# Editing a minibinder against hydroxymyristoyl-ACP dehydratase

The starting design is a 93-residue minibinder that rests its helices and an extended tail against hydroxymyristoyl-ACP dehydratase from Bacteroidota. All structures and outcomes here come from computation, not measurement.

Target: MLLNNFFKISKQQQEGDHTVFTIELIVNHPIYTGHFPERPIVPGVCSIEIIKECTAVVMQSPLQFIALEQSKFFNPIEPLQHKKLKVSIKIKALNKVEYLLTGDIKDTQTTFVSIKSKIKTKI

Starting design: DERRFRRFVAAISALAYVTARDQGFDEKEALALYKELAKVKTREEFEKLWKKKPKAKPSKIGRVVEAVLEDLGLSLDELFPLEFDVPQDYLDQ

Co-folded model of the target and the binder:
Amino acid sequence: MLLNNFFKISKQQQEGDHTVFTIELIVNHPIYTGHFPERPIVPGVCSIEIIKECTAVVMQSPLQFIALEQSKFFNPIEPLQHKKLKVSIKIKALNKVEYLLTGDIKDTQTTFVSIKSKIKTKI
Amino acid sequence: DERRFRRFVAAISALAYVTARDQGFDEKEALALYKELAKVKTREEFEKLWKKKPKAKPSKIGRVVEAVLEDLGLSLDELFPLEFDVPQDYLDQ
């Protein structure tokens, strides 16, 4: 679990049909010694996991990706420059256990990641 | 090619570190697993870490990698394209 290890949530707000998290990256995290020495970059799969964990907070339930229908990586997240980020989550029910997730990670100037995924709650 | 696969493995190694910590590995043990994973250069080497042979006991790194892949719930073919462009000089070191 990346929450409280790799990143922290400082704020959660409902904004229309989106839940928006303000997060802060833990910039001295040990993984940056290898990804990458002298230039920390958030790994792409970690960005996906951040969105997943924020979504699990909204749903108050563990969840599973069923299909990653779209993913766009616009810009690398450099924690030394992009410590404070917004994670925007929109969830649309498809049936009682399946949902369409739309998630993105951005700051005031830059969009870093956008995904659409079919998800289900874990029991 | 190997360069793209190395980027993927570096990214998976990050999740493996955190997953190992969640499984009760201390920081030194989790960093050792991260560093061992970061040395993997080919898909074949990666698959040998977590795909079990019949009657083989699972290794510590194999269990951690399997847990990462299960948590994500996506195939390798779905995960592989998720990597960013990284500075080329980091991949050549």

On the binder's first helix, A14, L15, Y17 and V18 cover a largely nonpolar surface that includes target L2, P30, I31 and V45. The second helix meets target I31, and binder D71, on the fourth, forms a salt bridge with target K52. Binder loop residue L74 lies on target F65 and L68, while the tail's L82 and F84 meet target F73.

Below, target residues are always introduced as such; all others are the binder's. Each mutant is compared with the working design, the best so far.

## A11G and Y34M

Are A11G and Y34M worth making? Probably, yes: a gain in binding is predicted. On the second helix, M34 stays against target I31 but gives up tyrosine's hydrogen bonds to the backbone of target I31 and H35. G11, like alanine, only grazes target P43 and V45. Those bonds appear dispensable, though either edit could supply the gain. Both are kept.

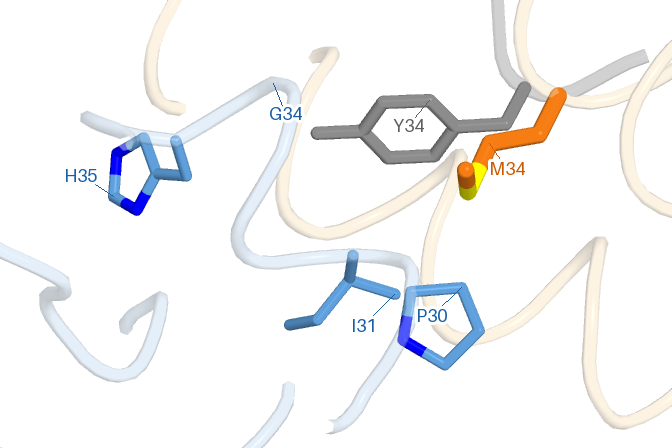
Y34M beside target I31 and H35, with the old side chain gray, the new one orange and target residues blue. In every panel, a dashed line is a polar contact in that particular model; the description keeps to bonds found in a majority of the models.

## A38L and D85N

Would A38L and D85N compromise the binder's hold? Unlikely; it is predicted to tighten. Neither position had a lasting contact before. Now L38 reaches from the second helix to target G34 and H35, while the tail's N85 hydrogen-bonds to the backbone of target F73 and rests on target P76. Both plausibly help, and both carry forward.

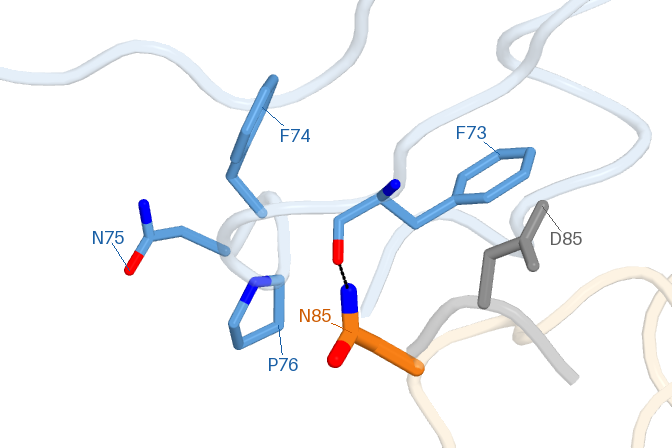
D85N near target F73 and P76, with the old binder laid onto the new pose.

## L15I and E78D

Do L15I and E78D help, hurt or make no difference? They hurt predicted binding badly. I15 retains target V45, C46 and E49 but loses target L2, perhaps because isoleucine branches too near the backbone to span the patch. On the fifth helix, the shorter D78 loses a faint contact around target A67. Neither is kept.

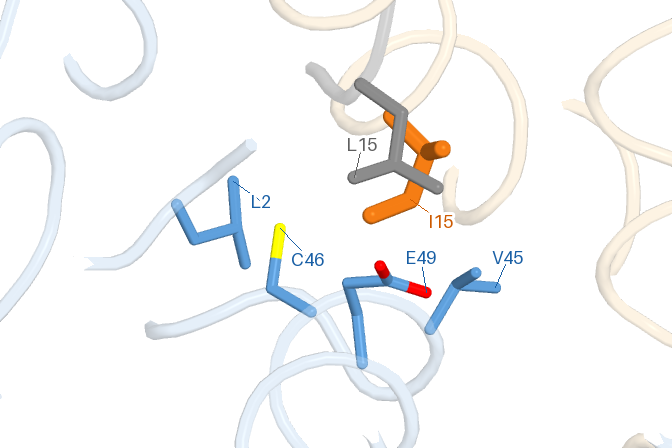
L15I among target L2, V45, C46 and E49.

## Y17M, E27Y, L72K and E78D

What is the likely effect of Y17M, E27Y, L72K and E78D? A large predicted loss in binding. No reliable placement emerges, so only the old contacts offer clues. E27 and E78 were peripheral, but Y17 covered target H29, P30 and I31, and L72 met target V45, a nonpolar partner that may suit lysine poorly. The working design stands.

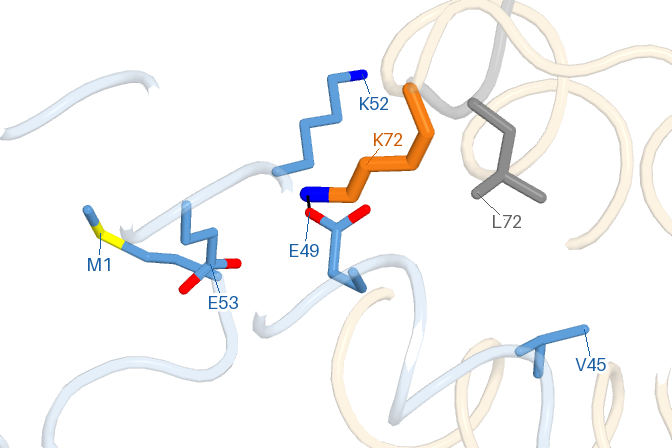
L72K near target V45, E49 and K52.

## L82F and Y90N

Is the mutant with L82F and Y90N likely to gain or lose affinity? It is predicted to lose affinity. In the tail, F82 gives up leucine's contacts with target L68 and F73, suggesting that the ring fits poorly. N90 meets target P76, whereas tyrosine lay on target F36. Both edits are dropped.

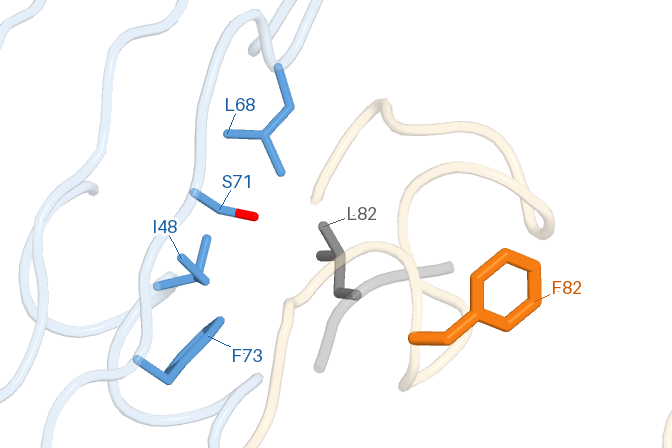
L82F near target L68 and F73.

## Y17V, L38D, D71H and E83V

Stronger or weaker with Y17V, L38D, D71H and E83V? Much weaker, by prediction. V17 leaves the patch around target P30, charged D38 leaves target G34 and H35, and V83 loses a slight touch on target F73. H71 trades the salt bridge for hydrogen bonds to target E49 and K52, which apparently cannot offset the lost packing. None is kept.

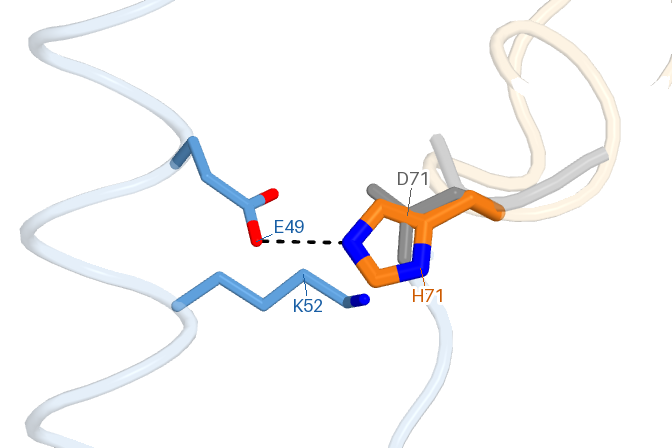
D71H beside target E49 and K52.

## A14N and Y17L

Is it worth introducing A14N and Y17L? Probably not; binding is predicted to fall sharply. N14 keeps target I31 but exchanges target H35 and P43 for target L2 and C46, putting a polar amide in greasy surroundings. L17 loses all of tyrosine's contacts. Either could be responsible, and both are discarded.

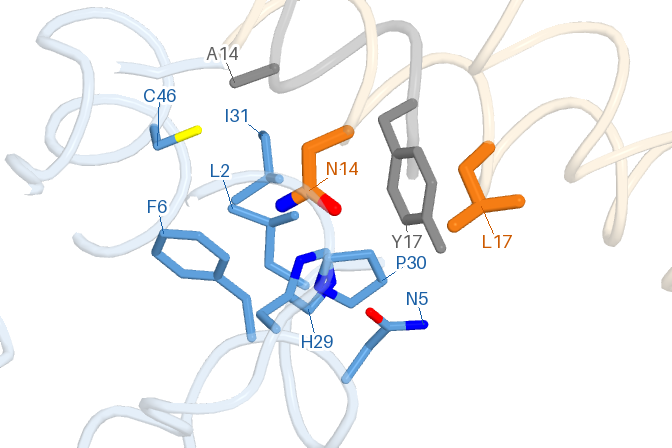
A14N and Y17L near target L2, P30, I31 and C46.

## G11K, V18I, L31D and D71E

Would G11K, V18I, L31D and D71E compromise the hold? Yes, the predicted damage is severe. Previously G11 skimmed target P43 and V45, V18 met target M1 and L2, L31 met target P30, and D71 paired with target K52. The mutant cannot be placed reliably, but new charges facing nonpolar surface at 11 and 31 are plausible causes. All are dropped.

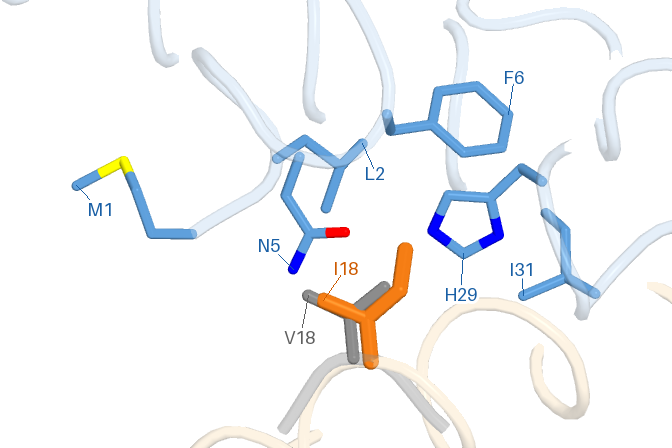
V18I near target M1, L2 and N5.

## Y17L and F84L

Are Y17L and F84L helpful, harmful or neutral? Harmful to predicted binding. L17 merely brushes target H29, where tyrosine also covered target P30 and I31. L84 loses phenylalanine's contacts with target G44, V45 and F73. Leucine is hydrophobic but seems to lack the reach of either ring. Neither edit stays.

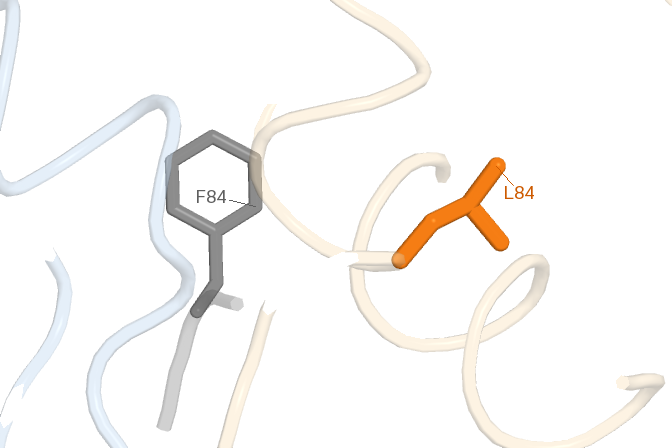
F84L, with the old binder laid onto the new pose and no target residue near enough to draw.

## A14M and E27K

What are A14M and E27K likely to do? No real change in binding is predicted. M14 keeps target I31 and P43 and adds target F6 and C46 in place of target H35, so there seems to be room for a flexible, nonpolar side chain. K27 and Y17 both lose touch with target P30, possibly cancelling any benefit. The working design is unchanged.

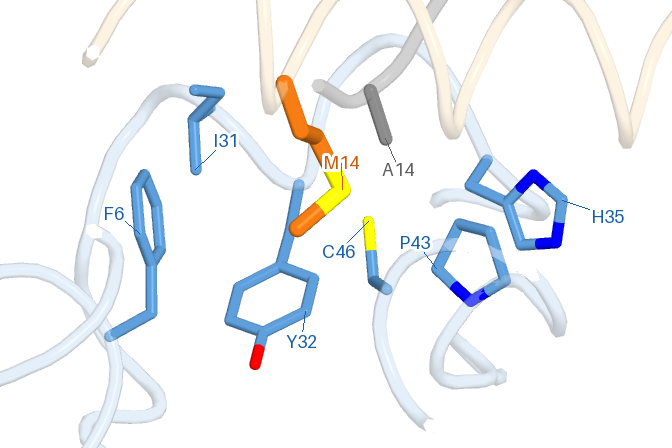
A14M among target F6, I31, P43 and C46.

## Y17T, D22E, G73S and L82V

Should affinity rise or fall with Y17T, D22E, G73S and L82V? It is expected to fall. Of tyrosine's partners, T17 retains only target I31. E22 preserves the hydrogen bond to the backbone of target M1, S73 settles against target Q64, and V82 trades target L68 for target G44, V45 and I48. Losing the ring may outweigh these additions. None carries forward.

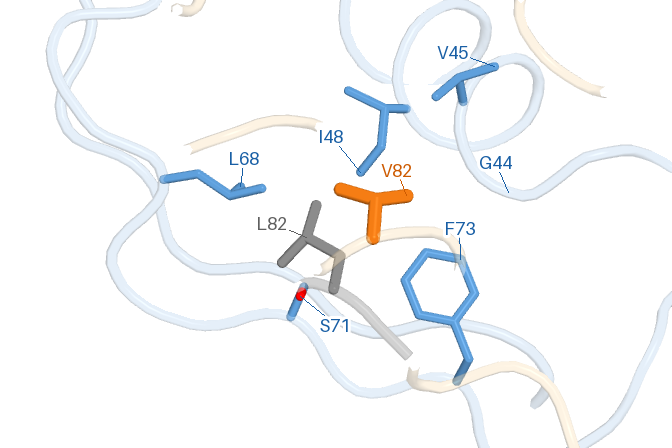
L82V among target V45, I48, L68 and F73.

## L15I, L31E, E83L and F84L

Is binding stronger or weaker with L15I, L31E, E83L and F84L? Far weaker in the prediction. The binder shifts: I15 loses target L2 and C46, E31 leaves target P30, and L84 holds none of phenylalanine's contacts. L83 only grazes target V45. Several nonpolar anchors seem to fail together, and the edits are set aside.

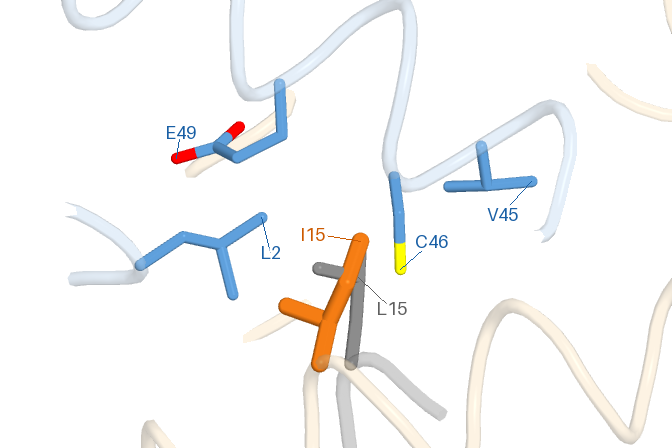
L15I near target L2, V45, C46 and E49.

## R7H, V18S, L72M and D89S

Are R7H, V18S, L72M and D89S worthwhile? Probably, yes: binding is predicted to improve. Where arginine had no lasting contact, the first helix's H7 hydrogen-bonds to target H35 and the backbone of target G44. S18 exchanges packing against target M1 and L2 for a hydrogen bond to target N5. M72 keeps target V45 and adds a backbone-to-backbone hydrogen bond with target F65, while S89 just brushes target R39. The new bonds may share the credit, and all four edits are kept.

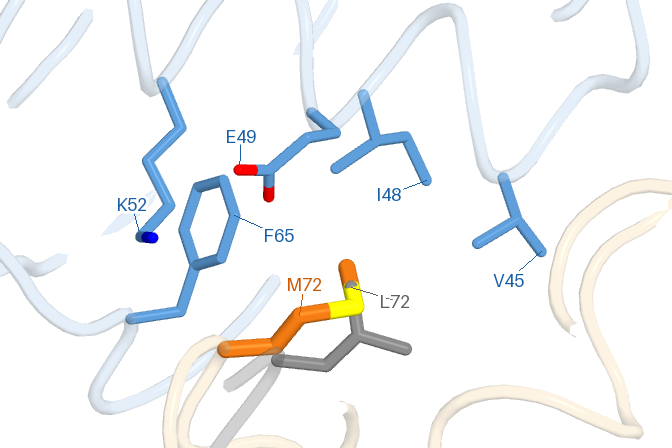
L72M near target V45, I48 and F65.

## E70Q and L82I

Would E70Q and L82I loosen the hold? Unlikely; it is predicted to stay about the same. Position 70 bonds to target Q64 through its own backbone, which glutamine preserves. I82 keeps target L68 and adds target F73, suggesting that an aliphatic side chain of leucine's size suffices. Neither edit is adopted.

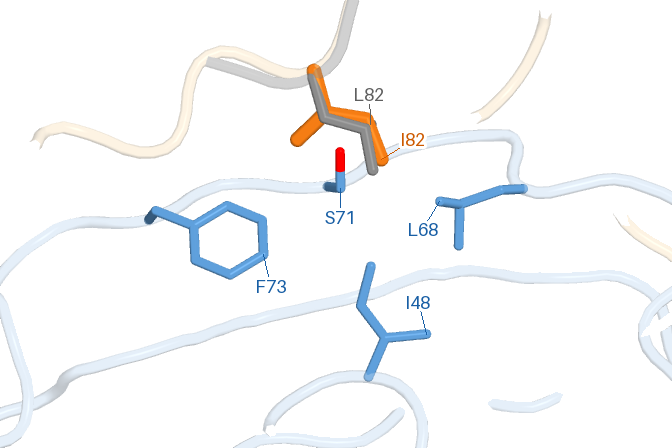
L82I beside target L68 and F73.

## G11M and Y90M

Do G11M and Y90M help, hurt or leave binding alone? They are predicted to hurt greatly. M11 presses on target P43, G44 and V45, while H7 loses its contacts with the first two, so bulk at 11 may crowd it out. M90 loses target F36 and tyrosine's hydrogen bond to the backbone of target R39. Both are dropped.

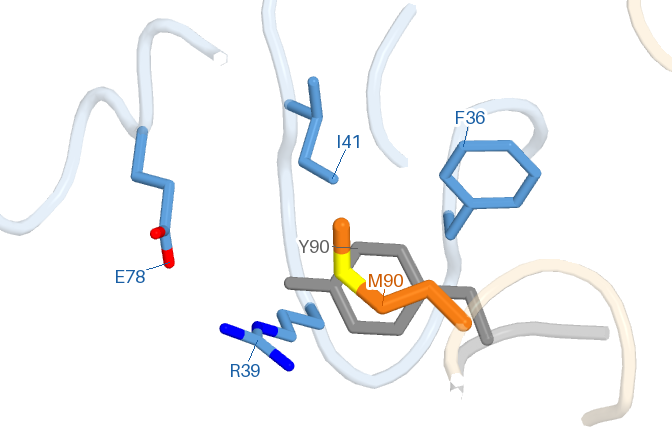
Y90M near target F36, R39 and I41.

## A10I and E83G

What effect is likely from A10I and E83G? A predicted gain in binding. On the first helix, I10 meets target I31, whereas alanine lay against target H35 and P43. G83 makes only glancing contact, as glutamate did, but its flexibility may help the neighbouring L82 reach target V45. L74 also gains target A67. Both edits join the working design, their shares unresolved.

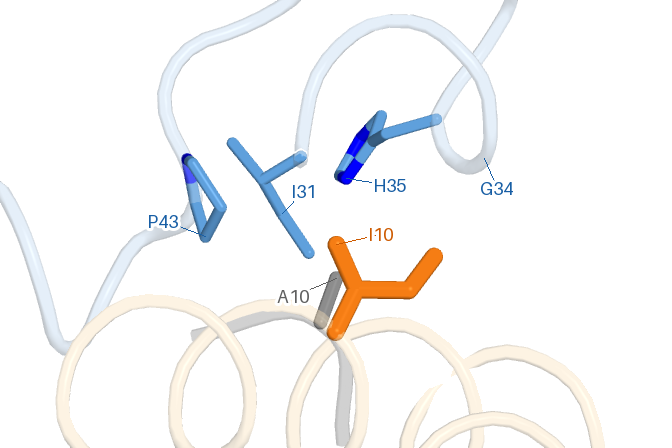
A10I near target I31, H35 and P43.

## I12L and L82A

Is affinity likely to be gained or lost with I12L and L82A? Lost, by prediction. Position 12 skims target V45 either way. L82 was seated against target G44, V45, L68 and F73, a hollow that alanine seems too small to fill. F84 also loses target F73 and P76. Neither edit is retained.

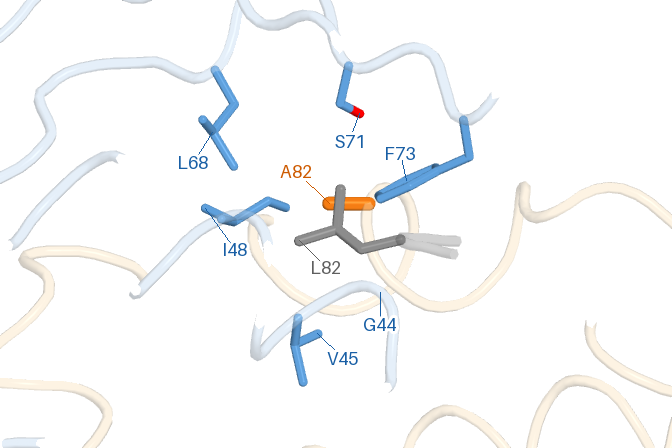
L82A among target G44, V45, L68 and F73.

## K53P and L82A

Stronger or weaker with K53P and L82A? Predicted binding is weaker. Loop position 53 has no lasting contact before or after, while A82 keeps only target F73. F84 again loses target F73 and P76, supporting the inference that L82 helps seat the tail. The working design stands.

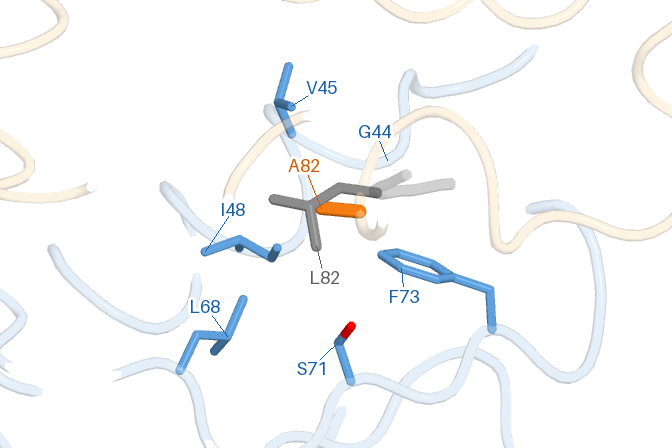
L82A near target V45, I48, L68 and F73.

## S18G, L31F, L38I and L74Q

Are S18G, L31F, L38I and L74Q worth making? Probably not; a steep fall in binding is predicted. Position 18 remains marginal, F31 keeps target P30, and I38 keeps target I31. The likeliest cause is polar Q74, which loses leucine's close fit against target F65, A67 and L68. M72's backbone bond also disappears. None is kept.

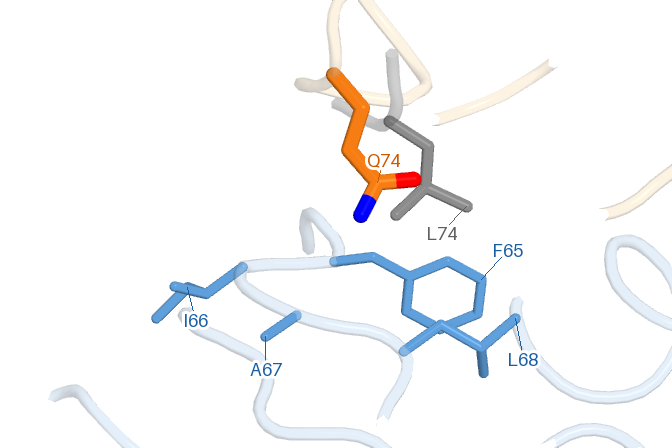
L74Q beside target F65, A67 and L68.

## The resulting design

The best design carries R7H, A10I, A11G, V18S, Y34M, A38L, L72M, E83G, D85N and D89S. It is predicted to bind far better than the start, with a confidently modelled interface.

Final design: DERRFRHFVIGISALAYSTARDQGFDEKEALALMKELLKVKTREEFEKLWKKKPKAKPSKIGRVVEAVLEDMGLSLDELFPLGFNVPQSYLDQ

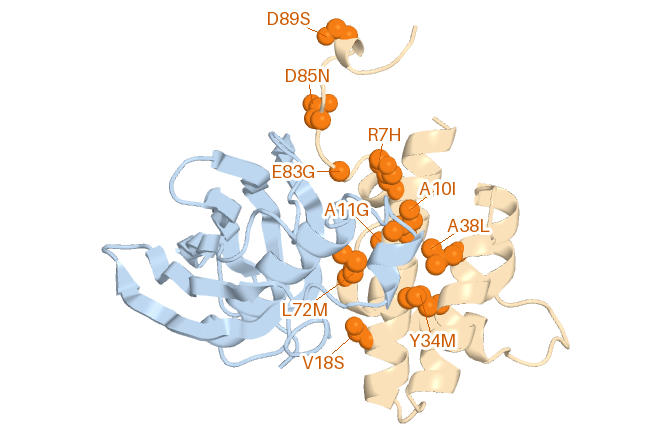
The final complex, with the target pale blue, the binder pale orange and side chains that differ from the start as orange spheres.

## What this target wants

The predictions favor nonpolar coverage of three areas. Around target P30 and I31, they favor tyrosine at 17, supported by hydrophobic residues at 10, 14, 31, 34 and 38. Between target L2 and V45, they favor leucine at 15. Along target F65, L68 and F73, they favor leucine at 74, leucine or isoleucine at 82, and phenylalanine at 84. Polar links complete the interface, notably D22 to the backbone of target M1 and D71 to target K52 and K122.

They disfavor bulk at 11, isoleucine at 15, removing the rings at 17, 84 or 90, acidic residues at 31 or 38, glutamine at 74, and smaller or aromatic side chains at 82. Every mutant combines edits, so these preferences are inferences, firmest where the pattern recurs, as at 17 and 82.